# Fitting an antibody to a YlmC/YmxH sporulation protein

How can one antibody surface suit greasy side chains, exposed backbone and opposite charges all at once? Hydrophobic groups favor burial, while polar groups stripped of water need new partners. That is the problem posed by our target, a YlmC/YmxH family sporulation protein from Amphibacillus marinus.

Target sequence: MLMITLSMLQAKEIVSIATGERMGNVIDLEIDVEKGLILEIIIANRSGLSGIFQKQGESIIPWSHIVTFGNDVILVK

Starting antibody Fv: VH: EVQLQQSGPDLVKPGASVKISCKTSGYTGTLLMIHWVKQSHGKSLEWIGGIFIEYGEGSYNQKFKDKATMTVDKSSSTGYMELRSLTSEDSAVYYCTRTDVSKSDYNYFDYWGQGTLVTVSS VL: DIQMTQTTSSLSASLGDRVTITCSASQGIDKRLNWYQQKPDGTVKLLIYYASKLYSGVPSRFSGSGSGTDYSLTISNLEPEDIATYYCQQYSPDSWTFGGGTKLEIK

The two are predicted to dock like this:
Amino acid sequence: MLMITLSMLQAKEIVSIATGERMGNVIDLEIDVEKGLILEIIIANRSGLSGIFQKQGESIIPWSHIVTFGNDVILVK
Amino acid sequence: EVQLQQSGPDLVKPGASVKISCKTSGYTGTLLMIHWVKQSHGKSLEWIGGIFIEYGEGSYNQKFKDKATMTVDKSSSTGYMELRSLTSEDSAVYYCTRTDVSKSDYNYFDYWGQGTLVTVSS
Amino acid sequence: DIQMTQTTSSLSASLGDRVTITCSASQGIDKRLNWYQQKPDGTVKLLIYYASKLYSGVPSRFSGSGSGTDYSLTISNLEPEDIATYYCQQYSPDSWTFGGGTKLEIK
């Protein structure tokens, strides 16, 4: 529903609705160029994500898992 | 200064529903989750679910997804939990508690409501 | 789901004692474990978070330790106000689960 720019998307922090965990920020997208659809968002993990002391890999989150775009956060399932 | 005030005790009949409220105060951010916890027989604690007050989004313990419905009224900073199709096994004390997602990399229930006794009479 | 076991359901000790309450997880939880105190009147308070971090305002006679699957809460110099039931609780990404509680009584 919201109009969002890439800059605005990347400024928001990803938060899990299952755990309330802050997961990190968007660093990349996977796009279906034939359909013009975003398939996945790619985030750089925070230190508080799974493996809290293991330093950051990336998490891949399907676009369909986004529940809500908030002002400062994106809520995912 | 942070307070979670729950609605008073309920005596209800089997098959009915009950709705418990939890009014929060002393918080001004957007990343507060209200959680509900069931305490059976004065001992066992079980997490029922949690919901963001600002967004109305949350998740349930799978065990309770067909029993409980959580809602929020962000204008009054109040969370609600409705328990439906009540049986004697639903007789318990129900607590609300909270997590402040914006303050910490650690998850913990820092403040708790006083508890609400629900008694399902046979 | 990760199950939390507090093997000792009831514990009796004398004032001034050092008391240790244990908690075991069914799998490693990487210190994602909290301790709560429930007074007889039902009041619940956070004591320890992330296995060993003392919550603000909690007396320093409370301490936590552990890693992997095995955790403990220690109360040094037991006081009358410490009569309560103590719960561990884990918060791994899958679930929020509590131990069965350990009731502490003063002789």

The target site combines strand residues, including V15, T68, V73 and L75, with a loop running from I17 to the charged pair E21 and R22. Numbering is sequential along each chain. Binder residues are labelled heavy or light, and the template is the best design so far. All structures here are computed, and each substitution's effect is inferred from prediction rather than measured.

## 1. Heavy E57->D and heavy D105->T

These substitutions are predicted to strengthen binding, and the variant becomes the template. The shorter acid at heavy 57 keeps its hydrogen bond to target T68 and its contact with V67, but leaves L75. Heavy T105 gives up salt bridges to target R22 and R46. Meanwhile, heavy F52 and S59 reach target I17, and heavy Y55 hydrogen-bonds to the target N71 backbone. Exposed salt bridges are often worth little, which may explain why these can be spared, though neither substitution can take sole credit.

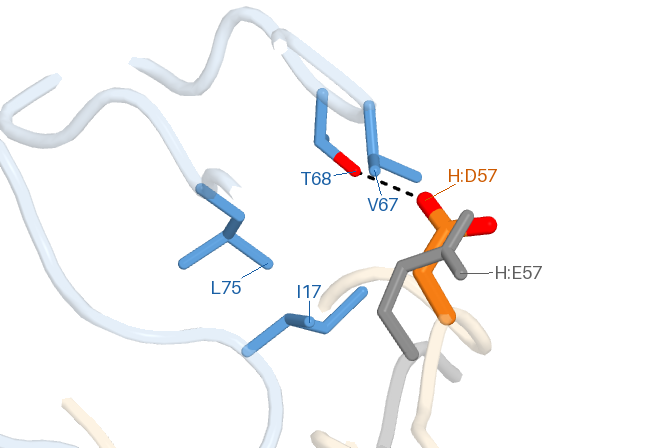
Heavy E57->D near target I17, V67, T68 and L75, with the old side chain gray, the new one orange and target residues blue. Only one of the repeated predictions is pictured each time, with dashes for its possible hydrogen bonds; the discussion ignores those that don't recur across predictions.

## 2. Light Y50->W

The prediction flags an affinity gain, and we carry the tryptophan forward. The tyrosine only grazes target I52, and the larger ring finds no consistent partner. Light Y91 now meets target T19, so the benefit may be indirect, as contacts at light 50 do not explain it.

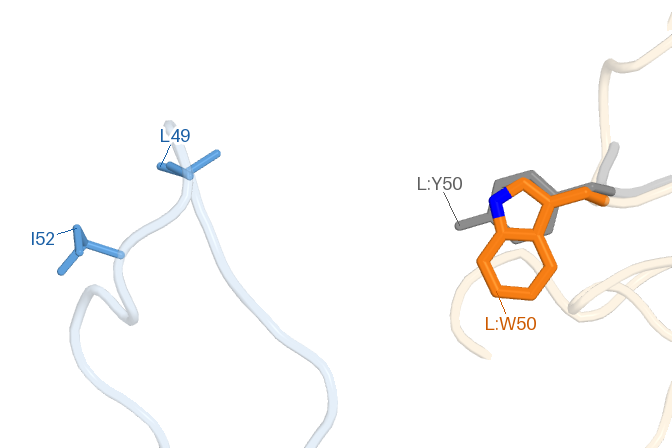
Light Y50->W with target L49 and I52.

## 3. Heavy D57->K and heavy G58->D

This variant is predicted to lose much affinity, so the template stands. Lysine lies along target I17, V67 and L75 but drops the hydrogen bond to T68, whose hydroxyl it cannot accept a bond from. Heavy 58 stays peripheral. Heavy N107 and light W96 also lose backbone bonds to target G20 and A18, suggesting that extra nonpolar contact fails to repay the lost polar pairing.

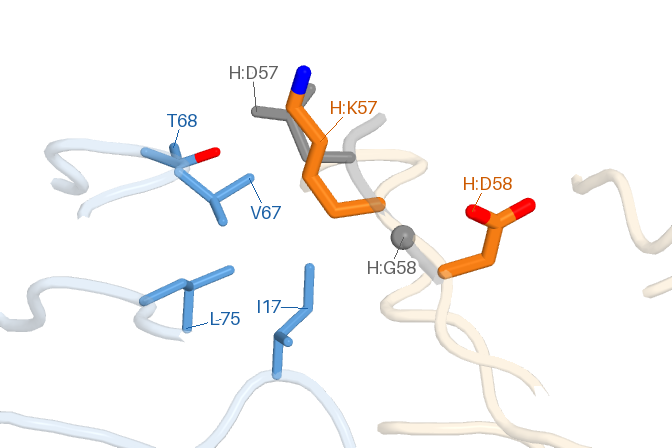
Heavy D57->K and G58->D with target I17, V67, T68 and L75.

## 4. Heavy Y55->K and heavy G58->T

In silico, affinity falls far below the template's. The model cannot place this variant reliably, so we read only the old contacts. Heavy Y55 covers target T68, G70 and V73 and bonds to the N71 backbone. A flexible cation is probably a poor replacement for that flat ring, although the threonine may contribute.

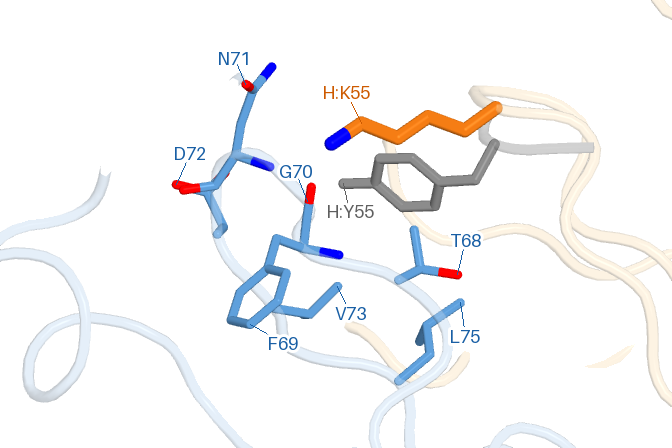
Heavy Y55->K, laid onto the template's pose, with target T68 through V73 and L75.

## 5. Heavy Y55->L and light Y91->H

The predicted change in binding is a large decrease. Leucine reaches target L75 but abandons the tyrosine's patch and has no hydroxyl for N71. The histidine loses hold of target T19, and backbone bonds to target A18 and G20 disappear. Hydrophobicity alone seems insufficient at heavy 55, but two sites change together.

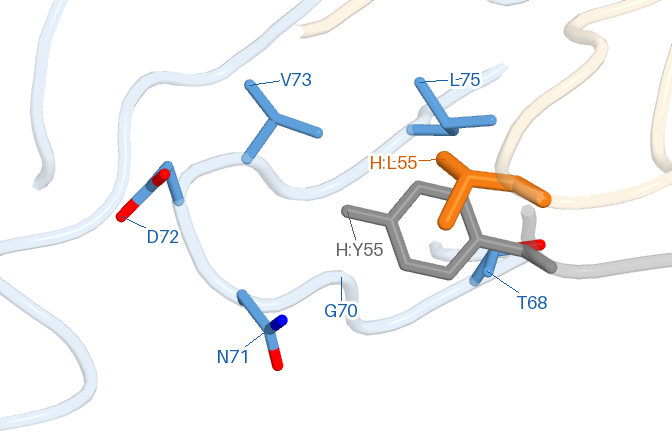
Heavy Y55->L with target T68, G70, N71, D72, V73 and L75.

## 6. Heavy T99->V and heavy N107->A

This variant is predicted to be a better binder and becomes the template. Heavy V99 remains at the fringe of target T19 and G20. Alanine surrenders the asparagine's backbone hydrogen bonds to those residues and rests against target T19 and E21. Heavy V101 gains contact with target V15, and the backbones of heavy V101 and T105 now bond to target R22. The less polar pair may let the third heavy loop settle more snugly.

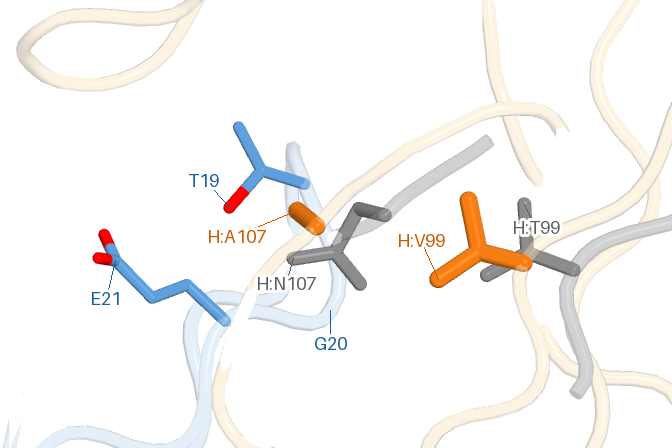
Heavy N107->A and T99->V with target T19, G20 and E21.

## 7. Heavy S59->W

This substitution is expected to weaken binding, and we discard it. Tryptophan retains the serine's contacts with target I17 and A18 and adds K77, but heavy Y55 loses target T68. The bulky ring plausibly shifts its own loop, so a new contact need not be a net gain.

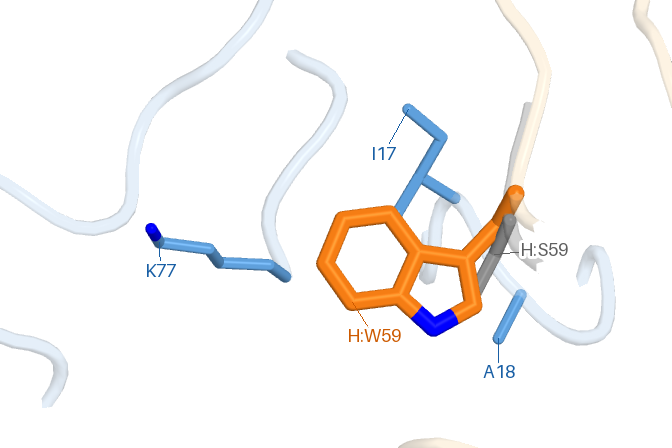
Heavy S59->W with target I17, A18 and K77.

## 8. Heavy A107->Y and light R32->N

Here the prediction flags a large affinity loss. No trustworthy arrangement of the complex emerges. In the template, heavy A107 sits against target T19 and E21, and light R32 forms a salt bridge with E21. Tyrosine could crowd that space, and neutral asparagine cannot supply the charge; either could be responsible.

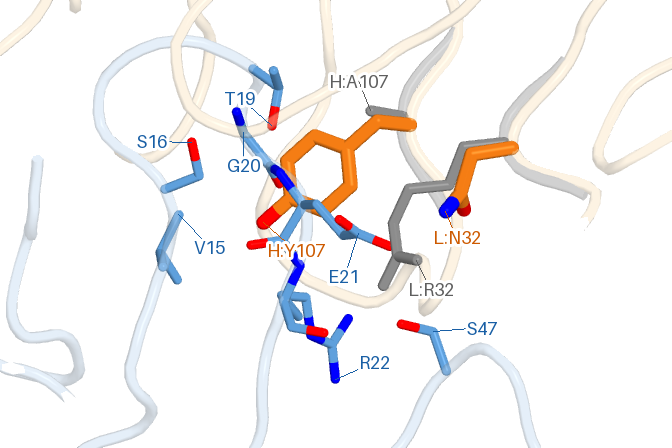
Heavy A107->Y and light R32->N, laid onto the template's pose, with target V15, S16, T19 through R22 and S47.

## 9. Heavy G58->I and heavy S59->T

The variant roughly keeps its predicted affinity and is not adopted. Isoleucine, like glycine, only brushes target I17. Threonine maintains contact with target A18 and bonds to the I17 backbone, consistent with a small hydroxyl side chain suiting this spot.

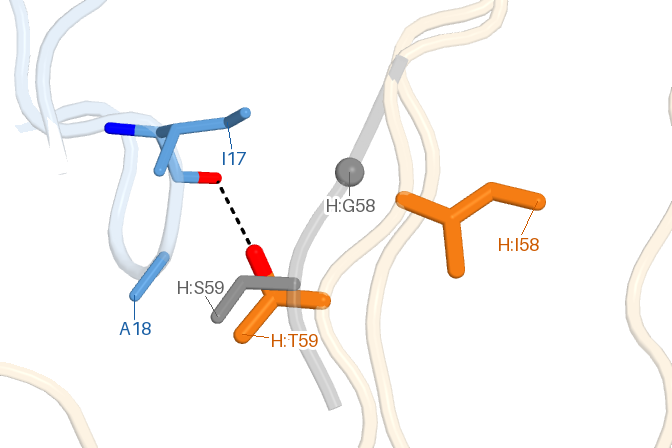
Heavy S59->T and G58->I with target I17 and A18.

## 10. Heavy S104->E

Computed affinity is on par with the template, which stays. The serine hardly reaches target R22, and the glutamate bonds to it through its own backbone, without a salt bridge. Placing opposite charges nearby does not ensure that they pair.

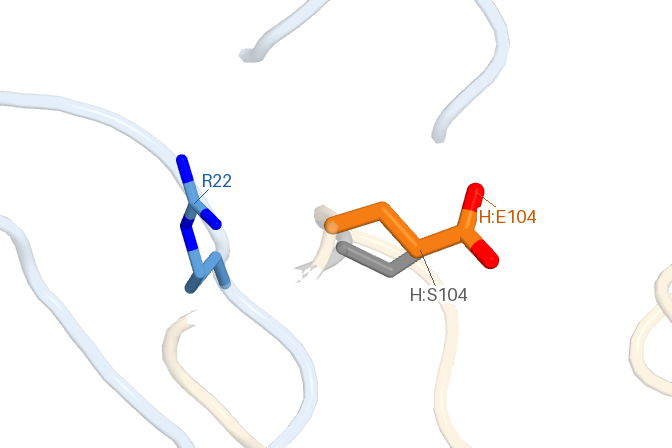
Heavy S104->E with target R22.

## 11. Heavy F52->P and light Y91->R

Predicted binding drops sharply. The model gives no dependable placement. In the template, heavy F52 spans target I17 and L75, while light Y91 touches target T19. Proline removes the spanning ring and constrains the backbone, and arginine introduces a charge, so both are suspects.

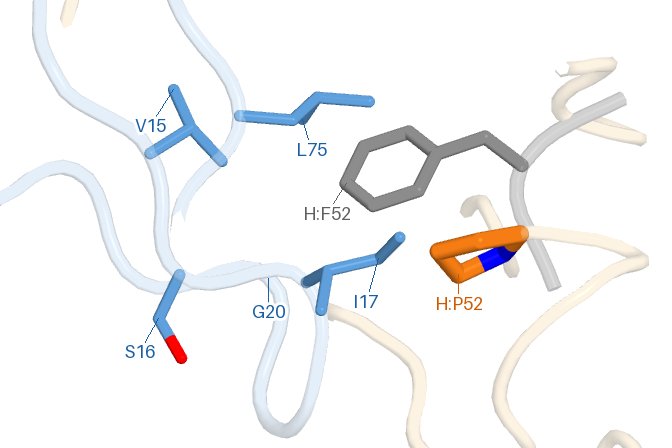
Heavy F52->P with target V15, S16, I17, G20 and L75.

## 12. Heavy G58->F

This variant is modelled as about as good a binder as the template, which we retain. Even phenylalanine only skims target I17, although heavy Y55 and D57 pick up target L75. This isolated change suggests that heavy 58 has room for bulk but little to gain from it.

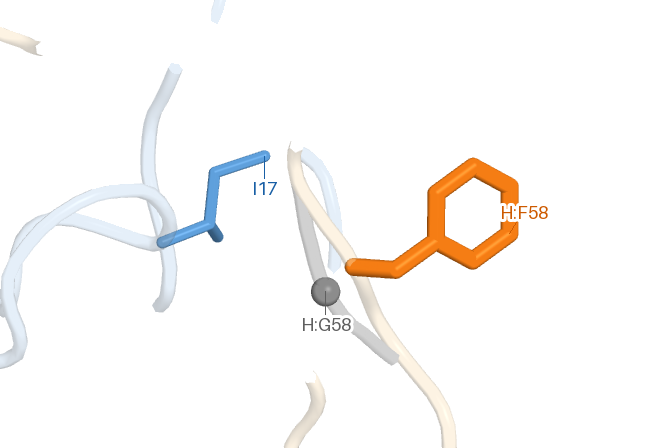
Heavy G58->F with target I17.

## 13. Light Y91->N and light W96->Q

These substitutions are predicted to leave binding about as it is, and neither is kept. Asparagine loosens the contact with target T19. Glutamine reproduces the tryptophan's hydrogen bond to the target A18 backbone and its contact with T19. Both side chains carry an NH donor, which may matter more here than the ring.

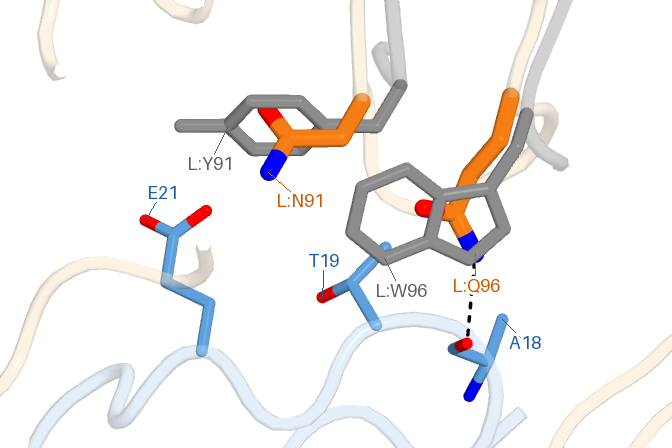
Light W96->Q and Y91->N with target A18, T19 and E21.

## 14. Heavy L31->T and heavy D57->E

The prediction flags little effect on affinity, so the template continues. Threonine withdraws from target V73, and glutamate trades the bond to target T68 for contact with V67. Heavy F52 and Y55 gain target V15 and L75, perhaps compensating. Losing the T68 bond therefore need not be costly, and it may not account for round 3.

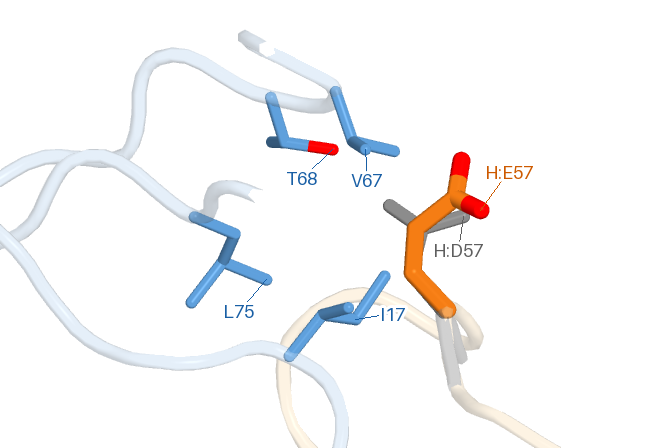
Heavy D57->E with target I17, V67, T68 and L75.

## 15. Light D30->Y and light Y91->R

The variant is expected to lose substantial affinity and is set aside. Light 30 goes from a faint contact with target G48 to nothing stable. The arginine touches target T19 and forms a salt bridge with E21, but light R32 no longer rests against E21, and light W96 loses its bond to target A18. The two arginines may compete, though the tyrosine's share is unknown.

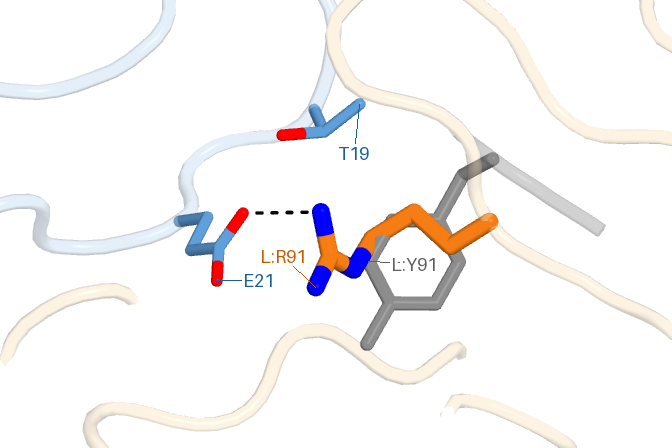
Light Y91->R with target T19 and E21.

## 16. Heavy F52->L and heavy G58->Y

In silico, affinity declines relative to the template. Leucine holds target L75 but loses I17, and heavy Y55 slips off target V73. Heavy 58 remains marginal. Since phenylalanine is tolerated there, the missing ring at heavy 52 is the likelier cause.

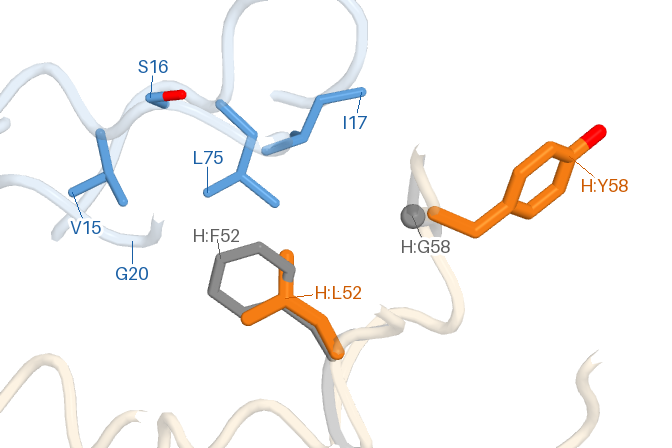
Heavy F52->L and G58->Y with target V15, S16, I17, G20 and L75.

## 17. Heavy V101->W and light D94->E

The computed change in binding is a steep decrease. The complex cannot be modelled with confidence. In the template, heavy V101 nestles among target V15, G20 and R22, whereas light D94 scarcely meets target A18 and T19. Overfilling the valine's space is the more plausible explanation, but it is not tested alone.

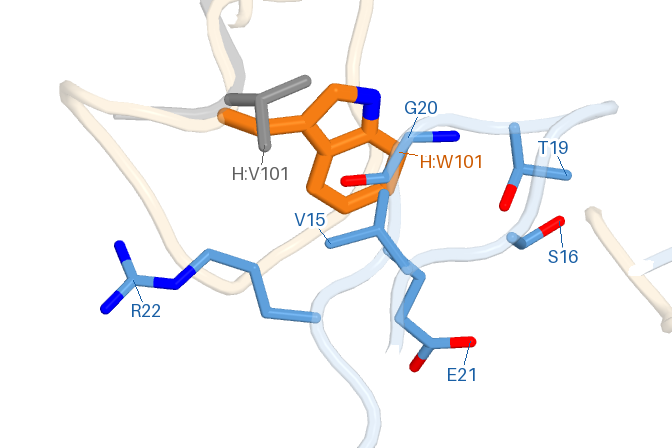
Heavy V101->W, laid onto the template's pose, with target V15, S16 and T19 through R22.

## 18. Heavy M33->I and light W50->Y

This variant is predicted to be a worse binder and is not kept. Methionine lightly borders target I17 through G20, while the shorter isoleucine skirts only T19 and G20. In this template light W50 touches target G48, and tyrosine loses that contact. The result agrees with round 2, although the isoleucine may also cost something.

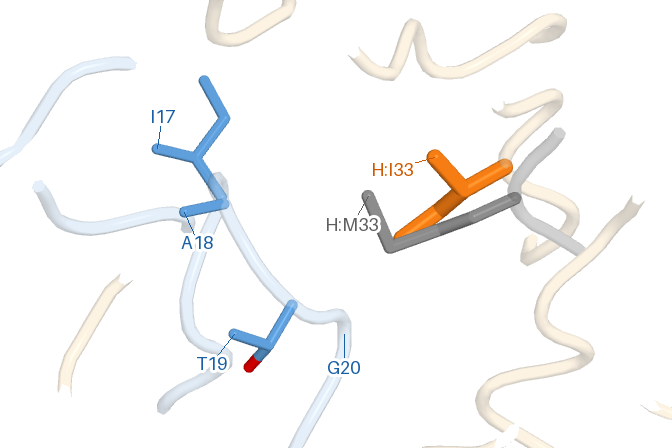
Heavy M33->I with target I17, A18, T19 and G20.

## What this target wants

The best design is the template from round 6, carrying heavy E57->D, T99->V, D105->T and N107->A, plus light Y50->W. Its interface is modelled confidently, and its predicted binding is far better than the starting design's.

Final sequence: VH: EVQLQQSGPDLVKPGASVKISCKTSGYTGTLLMIHWVKQSHGKSLEWIGGIFIEYGDGSYNQKFKDKATMTVDKSSSTGYMELRSLTSEDSAVYYCTRVDVSKSTYAYFDYWGQGTLVTVSS VL: DIQMTQTTSSLSASLGDRVTITCSASQGIDKRLNWYQQKPDGTVKLLIYWASKLYSGVPSRFSGSGSGTDYSLTISNLEPEDIATYYCQQYSPDSWTFGGGTKLEIK

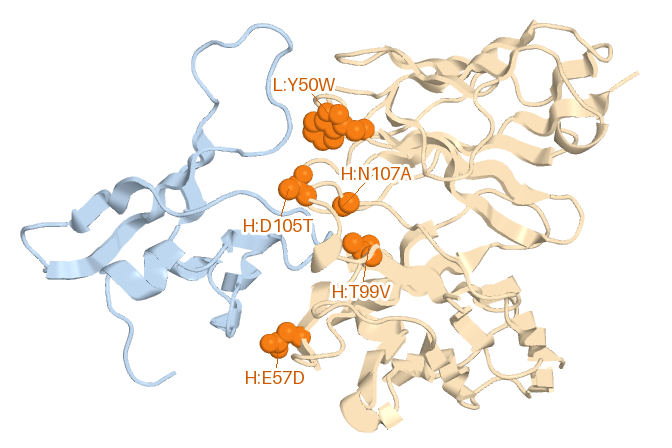
The final complex, with the target pale blue, the binder pale orange and side chains that differ from the start as orange spheres.

On the strand side, the predictions favor aromatic rings: heavy F52 across target I17 and L75, and heavy Y55 over target T68, G70 and V73, with a hydroxyl for the N71 backbone. They accept either acid at heavy 57 and prefer a small residue at heavy 59.

Along the target loop, they favor compact heavy V101 and A107, backbone hydrogen bonds to target R22, light R32 paired with target E21, and a donor at light 96 for target A18. Tryptophan is preferred over tyrosine at light 50.

The predictions argue against removing the heavy 52 and 55 rings, adding bulk at heavy 59, 101 or 107, and placing positive charge at heavy 57 or light 91. Apart from heavy 59, these warnings come from paired substitutions and remain inferences.